Biochemist: How does a small protein grip a surface that mixes exposed backbone and greasy side chains with acidic loops and a helix bearing arginines? That is the problem posed by this site on the beta subunit of a Sphingomonadaceae aromatic-ring-hydroxylating dioxygenase.

The target sequence is: MDKLTGIEDVRAFLDYEADLLDRNDYHRWLDLWEPEGFYILPIEREGKDHADRLNHVFDDHVMRRQRVERLLSGHAPSAAPIMRTVRFISRLRVMETGDAEVLVSSSLLIASYKRQVLKQLPADVTHRLTVRPGEGIRIREKIVRLIDSDEPLGELSFVL

The starting minibinder, 70 residues long, is: MDLVFLLKVEIGDRTEYFVAWGKLMKKLLKKNGLSDINDEDQAYKALLKEFESRHPGKPIKVYIIYRSEN

Structure prediction before any mutation:
Amino acid sequence: MDKLTGIEDVRAFLDYEADLLDRNDYHRWLDLWEPEGFYILPIEREGKDHADRLNHVFDDHVMRRQRVERLLSGHAPSAAPIMRTVRFISRLRVMETGDAEVLVSSSLLIASYKRQVLKQLPADVTHRLTVRPGEGIRIREKIVRLIDSDEPLGELSFVL
Amino acid sequence: MDLVFLLKVEIGDRTEYFVAWGKLMKKLLKKNGLSDINDEDQAYKALLKEFESRHPGKPIKVYIIYRSEN
């Protein structure tokens, strides 16, 4: 993947992920993942070894599926009706490149609306993405570092 | 990753959710003079102490609502 084409493909992938999440198309969102991938919302914004620490979310494939099932079934107290979100992704930067892998960082702002309350969730996000010829891009790791990650979060009504 | 614990924690009048993986749980057990990650009473004790330390003066209740298998 050449440098210019690669960054545009990553941007399109992140925009596609955001579109799936805003449409609550969680099954297609699950299909974006490597089986060994981790979805992480840390409490402590800094640091590399999240398994050493307490997190709001630290999902492997089983836990990601369980989360999606809970959101789609409406068993979450705050998930009915379906949550309205729009997410904005900006300042995409390639941080590392490797053999068939790229680490990218971006800025995320989610506007969410529920029962007459509009909230904003700003975060710094990193994606570790795998790129395989003929199979496209998949997520090996997604870390969403909310700017207020050490504050109470409550029960999440959507995927970030 | 080996073991993972999904936690529901009542902190004062708030309810929060957390995830703790085996690496963290082993550290919390050791911090409290405990060692058996498979002993649910030891896991509960280590978690309770940790959340009490993070939230002094607040009543804490910890529930392990999901635990992976070895």

Structural biologist: All the structures and binding outcomes here are computed rather than measured. Initially, the binder's second strand makes a backbone hydrogen bond with target N55, while its first helix meets the target loop around D52. We compare each design with the baseline, the best one so far.

Biochemist: Take L6W/T15K/V19L, in the binder's strands. L6 grazes target M63 and T15 grazes G154, while V19 makes that N55 bond and rests against V57, F58 and M63. Do these mutations improve recognition?

Structural biologist: No, predicted recognition is far worse, and no reliable pose emerges. Larger side chains may crowd the area around target M63, but no mutation can be singled out.

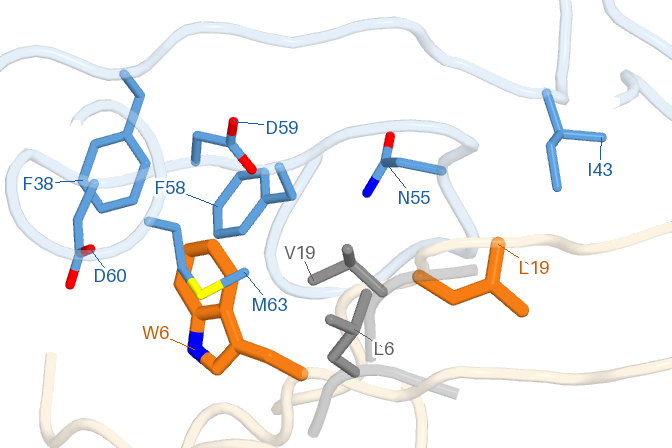
V19L and L6W near target N55, F58 and M63, with old side chains gray, new ones orange and target residues blue. Each close-up shows one of several predicted models, with close polar atoms joined by dashes; the discussion ignores those that don't recur across predictions.

Biochemist: In E16N/Y17K/R54F, the original E16 touches target P152 and hydrogen-bonds to the backbone of L153 and G154. Binder Y17 contacts target E155, and binder R54 contacts target L54. Does this variant bind more tightly?

Structural biologist: No, modelled binding is much weaker. The binder has no dependable placement, so there are no contacts to explain why.

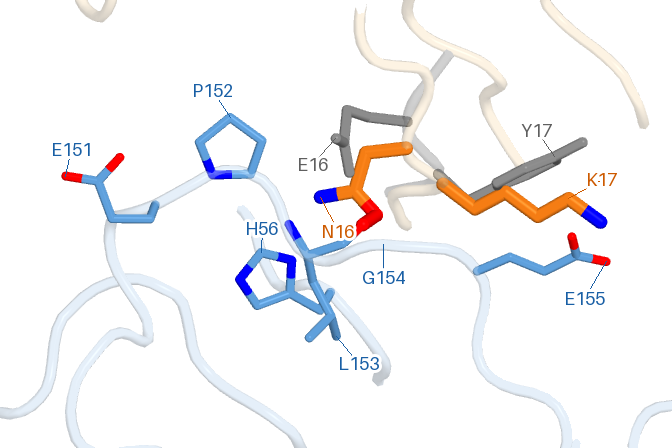
E16N and Y17K beside target P152, L153, G154 and E155.

Biochemist: Consider F18Y/V19T/L24Y. Next to V19, binder F18 lies against target I43 and L54. L24, in the first helix, covers target D52, R53 and L54 and shares a backbone hydrogen bond with A51. Is this a better binder?

Structural biologist: Yes, it is predicted to be far better and becomes the baseline. Both tyrosines keep their predecessors' contacts, and T19 retains target N55 and F58 but loses V57 and M63. Hydroxyls may suit this partly polar surface, though the contacts don't explain the gain or identify its source.

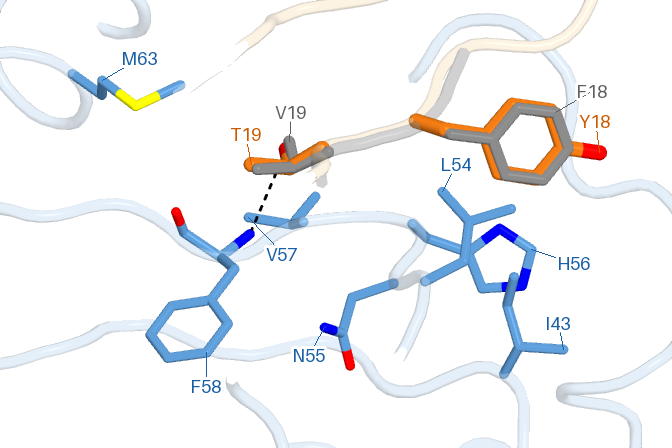
V19T and F18Y with target I43, L54, N55 and F58.

Biochemist: E16Y/Y18R/K27E replaces the glutamate by target P152, the tyrosine on target I43 and L54, and a first-helix lysine salt-bridged to target D52. Would I regret ordering it?

Structural biologist: Probably; predicted binding gets much worse, with no convincing complex. Putting a charge on a hydrophobic patch and an acid beside an aspartate could both be costly.

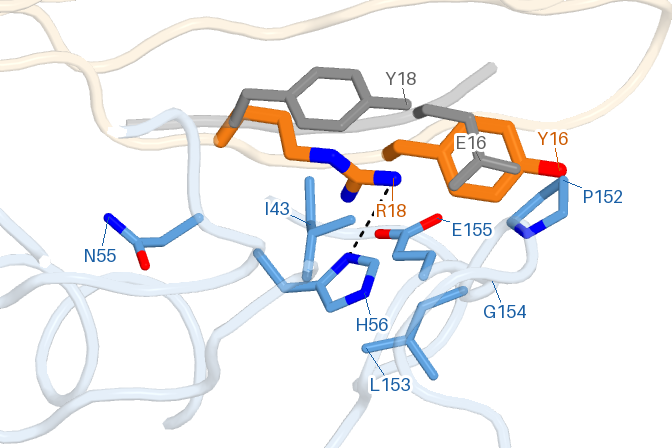
Y18R and E16Y near target I43, H56 and P152.

Biochemist: Y24R changes only the tyrosine lying across target D52, R53 and L54. Does it improve recognition?

Structural biologist: No, computed recognition worsens sharply, leaving no trustworthy pose. Despite the nearby aspartate, this loop seems to prefer a ring to a flexible cation, which target R53 might also repel.

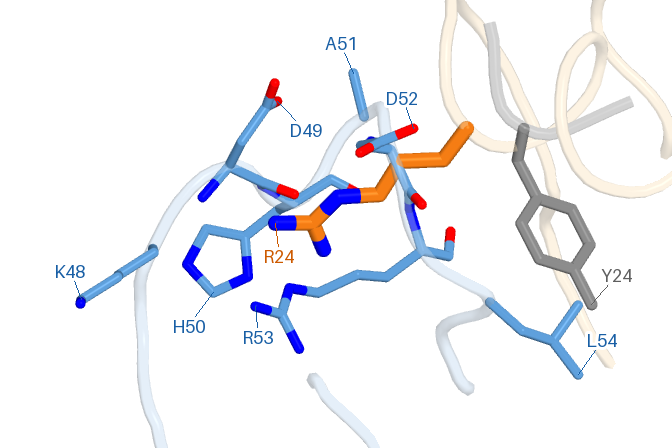
Y24R laid onto the earlier design's pose, beside target A51, D52, R53 and L54.

Biochemist: What about M1I/K23F/R54F? The binder's terminal M1 touches target F38 and A51. Its K23 forms a salt bridge with target D49 and contacts A51 and D52, while its R54 skims target L54. Is binding tighter?

Structural biologist: No, it is expected to be much weaker. Binder I1 and F54 make no lasting contact, F23 keeps only target D52, and Y24 loses its backbone bond to target A51. Removing a positive charge from this acidic loop plausibly contributes.

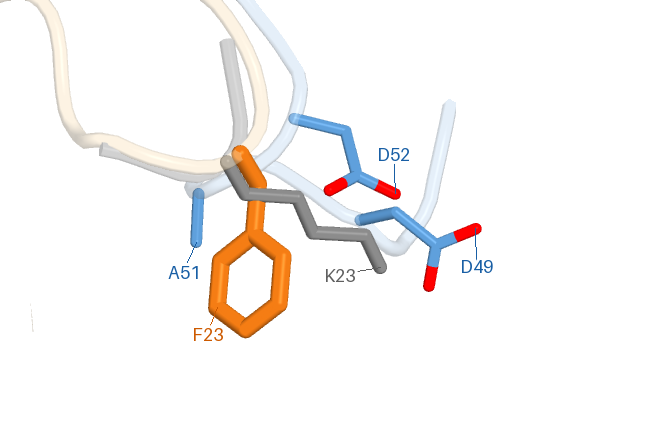
K23F beside target D49, A51 and D52.

Biochemist: E16R/T19A/K23E alters the residues touching target P152, F58 and D49, respectively. Is that version a better binder?

Structural biologist: No, it is predicted to be far poorer, with no settled arrangement. E23 would face the target's aspartates and A19 would offer less packing surface, but their effects can't be separated from that of R16.

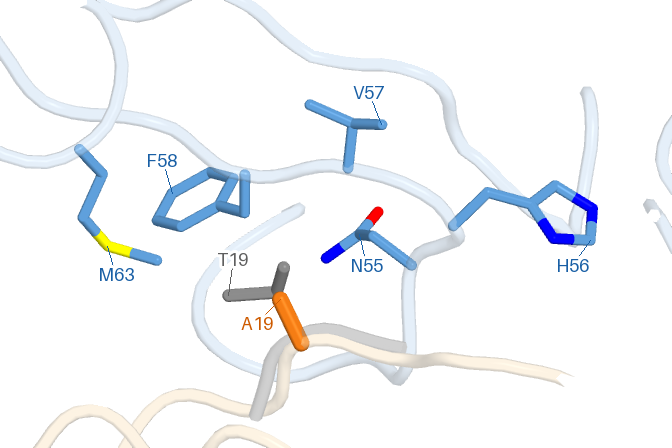
T19A near target N55, V57 and F58.

Biochemist: Y17N/K23N replaces the ring against target E155 and the lysine paired with target D49. Is it an order I'd regret?

Structural biologist: Not really; predicted binding is about the same, and the baseline stays. N17 brushes target N55 and H56, and N23 hydrogen-bonds to target D52. Binder L6 gains packing against target M63, while R14 loses target P152 and Y24 loses its backbone bond. A neutral hydrogen-bond donor may be an adequate substitute for lysine here.

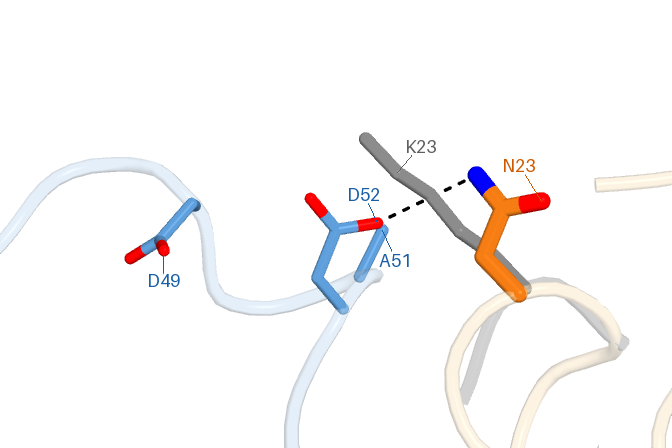
K23N with target D49, A51 and D52.

Biochemist: In L7I/Y17M/Y24Q, first-strand L7 only just reaches target L54, Y17 meets target E155, and Y24 covers the target's D52 loop. Does recognition improve?

Structural biologist: No, it is far worse in the prediction, and the pose is uncertain. Losing the ring at 24 is a reasonable suspect given Y24R, although the other mutations could matter.

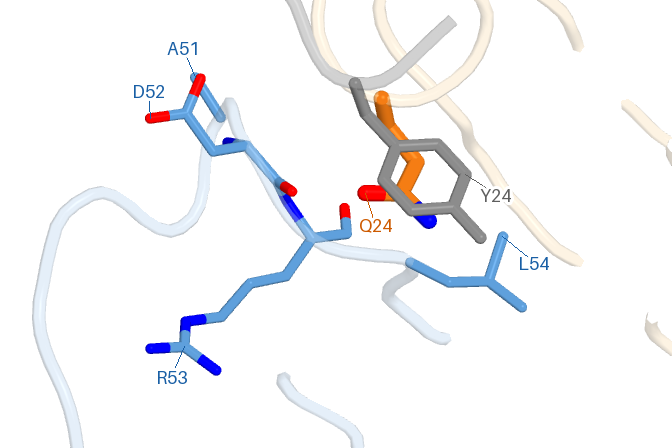
Y24Q beside target A51, D52, R53 and L54.

Biochemist: E16V removes the side chain that hydrogen-bonds to the backbone of target L153 and G154. Does it bind more tightly than the baseline?

Structural biologist: No, modelled binding is essentially unchanged, so E16 stays. V16 nestles against target P152 and L153, binder Y18 gains target H56, and binder H55 gains target P152. The added packing may offset the lost hydrogen bonds.

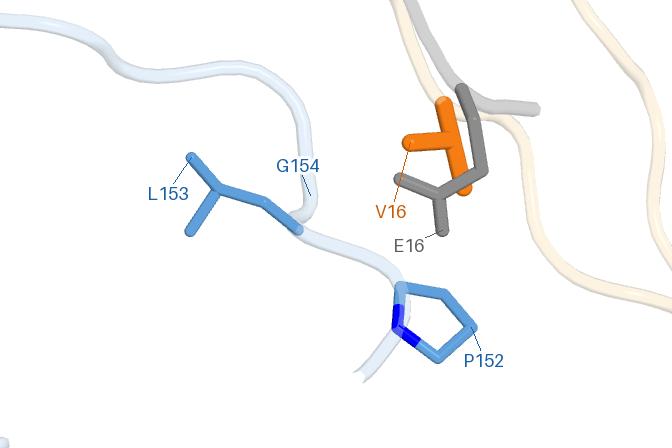
E16V with target P152, L153 and G154.

Biochemist: Y24W puts a larger ring where tyrosine meets target D52, R53 and L54. Is that a better binder?

Structural biologist: No, it is predicted to be poorer. W24 keeps the same partners and backbone bond, and T19 even gains target V57. The contacts don't account for the decline; perhaps the indole fits the loop less comfortably.

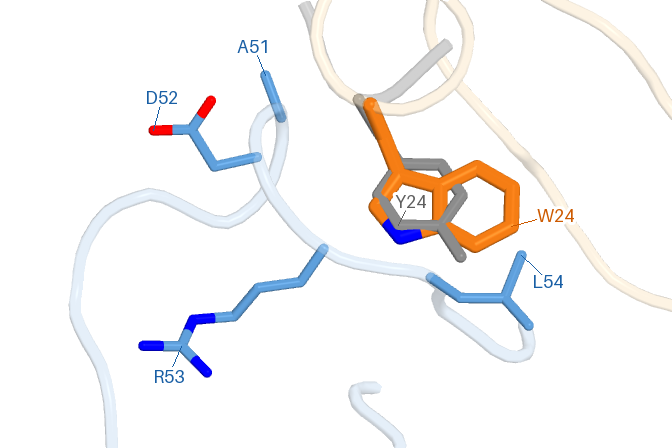
Y24W against target A51, D52, R53 and L54.

Biochemist: For L6H/F51N/Y66A, binder L6 lightly touches target R70, second-helix F51 rests on target L54, and third-strand Y66 meets target Q66. Would I regret this one?

Structural biologist: Probably; computed binding gets much worse. H6 contacts target M63, but N51 and A66 have no persistent partners. Losing the aromatic packing may outweigh gains elsewhere, including a salt bridge from K23 to target D52.

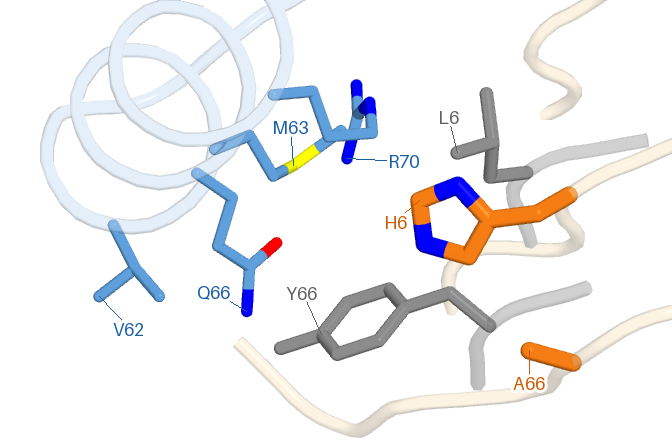
Y66A and L6H near target M63, Q66 and R70.

Biochemist: Second-strand W21 lies against target F38, F58 and D60 and hydrogen-bonds to the F58 backbone. Does W21R improve recognition?

Structural biologist: Yes, predicted recognition improves, and W21R joins the baseline. R21 keeps that hydrogen bond, contacts target A51 and F58, and forms a salt bridge with D60. Binder T19 also gains target V57, and Y66 gains target M63. Arginine probably suits the spot because it preserves a donor while complementing a nearby acid.

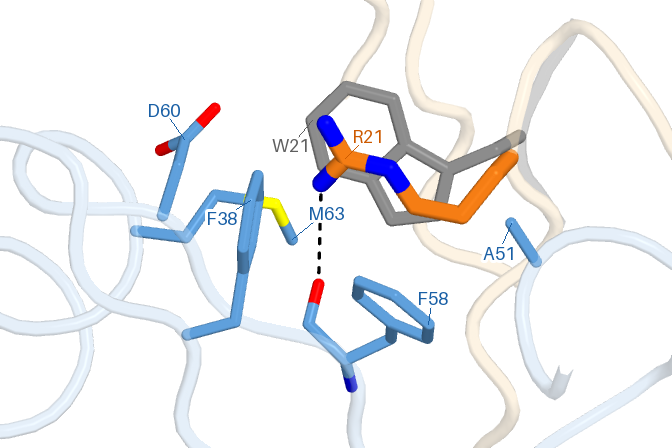
W21R with target F38, A51, F58 and D60.

Biochemist: E16M/Y24L replaces the glutamate bonded to target L153 and G154, and restores leucine on the target's D52 loop. Is binding tighter?

Structural biologist: No, it is modelled as much weaker. M16 touches target P152 and L153, and L24 keeps the tyrosine's contacts. Since E16V was tolerated with similar packing, I suspect Y24L, though this design doesn't isolate it.

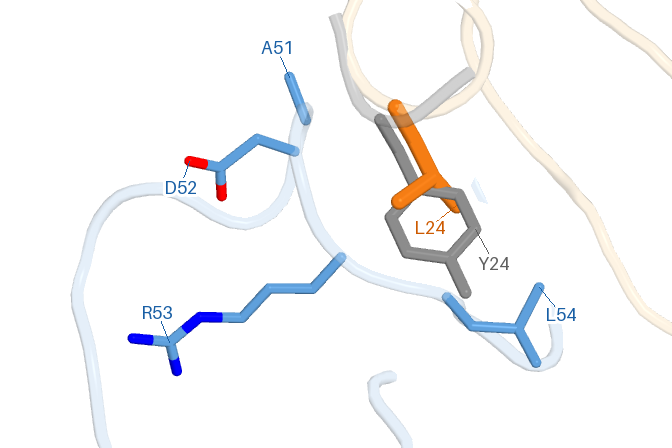
Y24L beside target A51, D52, R53 and L54.

Biochemist: Y24F/R54Y removes the hydroxyl from the ring on that loop and replaces the second-helix arginine resting on target L54. Is this the better binder?

Structural biologist: No, the prediction makes it far poorer. F24 retains the loop contacts, Y54 scarcely reaches target L54, and R21 loses its salt bridge to target D60. The missing hydroxyl, the replaced arginine or both could be responsible.

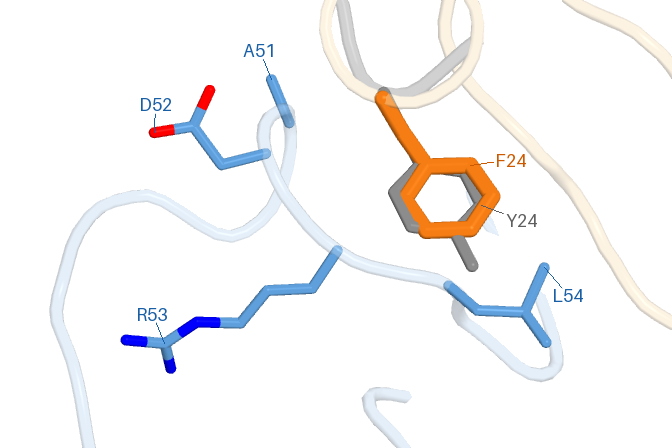
Y24F with target A51, D52, R53 and L54.

Biochemist: In L6E/K58E, binder L6 only brushes target M63 and R70, while binder K58 sits in a loop without a regular target partner. Would I regret ordering it?

Structural biologist: No, it improves predicted binding, and both mutations enter the baseline. E6 lies against target M63 and forms a salt bridge with R70, while E58 remains unengaged. Binder K27 trades packing on target D52 for a hydrogen bond to its backbone. The new charge pair is the likeliest explanation, but K58E may contribute.

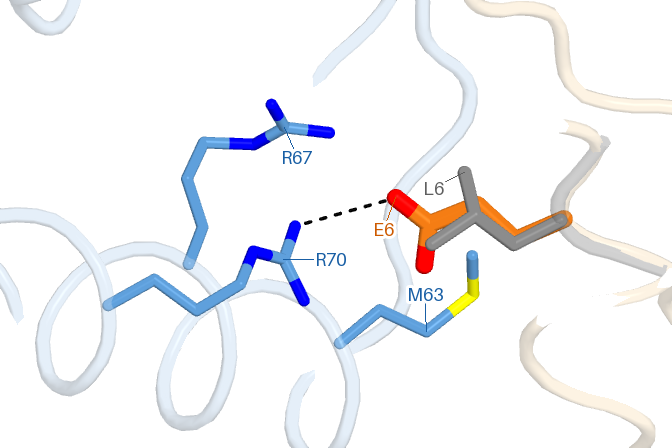
L6E near target M63, R67 and R70.

Biochemist: Y24N/Y66V replaces the rings lying on the target's D52 loop and on its M63 and Q66. Does that improve recognition?

Structural biologist: No, predicted recognition falls steeply, and no clear binding mode remains. The smaller side chains probably cover those surfaces poorly, though their separate effects are unknown.

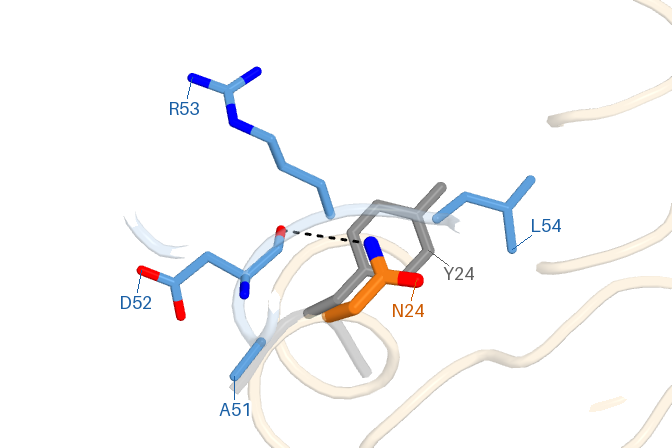
Y24N beside target A51, D52, R53 and L54.

Biochemist: Which design is best overall?

Structural biologist: The one carrying L6E/F18Y/V19T/W21R/L24Y/K58E. It is predicted to bind far better than the start, with a confidently modelled interface.

Its sequence is: MDLVFELKVEIGDRTEYYTARGKYMKKLLKKNGLSDINDEDQAYKALLKEFESRHPGEPIKVYIIYRSEN

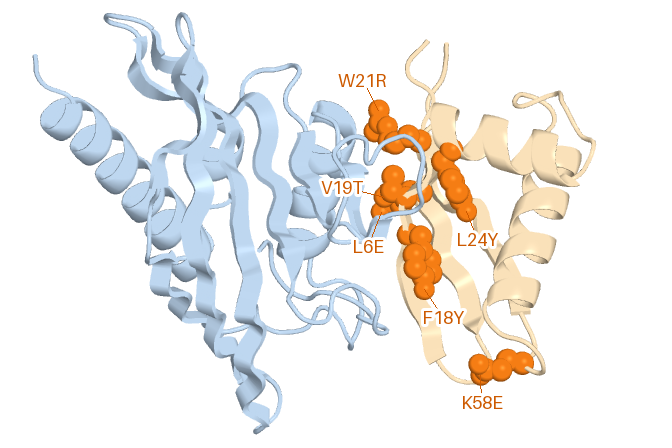
The whole final complex, with the target pale blue, the binder pale orange and side chains that differ from the start as orange spheres.

Biochemist: So what does this target want from a binder?

Structural biologist: The predictions favor a strand held by a backbone hydrogen bond from T19 to target N55, with the threonine against target V57 and F58 and Y18 over target I43 and L54. Binder F51 and R54 also gather around target L54, and Y66 covers target M63 and Q66. At binder position 24 they favor tyrosine: tryptophan alone is worse, arginine alone is far worse, and every combination that replaces it fares badly.

Around that core, they favor complementary polar groups: glutamate at 6 for target R70, lysine or perhaps asparagine at 23 for the acidic loop, and arginine at 21 for the backbone of target F58. R21's salt bridge to target D60 is absent from the final model, so its hydrogen bond is the more consistent feature. Binder position 16 accepts either glutamate's hydrogen bonds or valine's packing.

The predictions argue against stripping the rings from binder positions 18, 24, 51 and 66, or putting acids at 23 and 27 opposite the target's aspartates. Apart from position 24, those warnings rest on combined mutations and are less certain.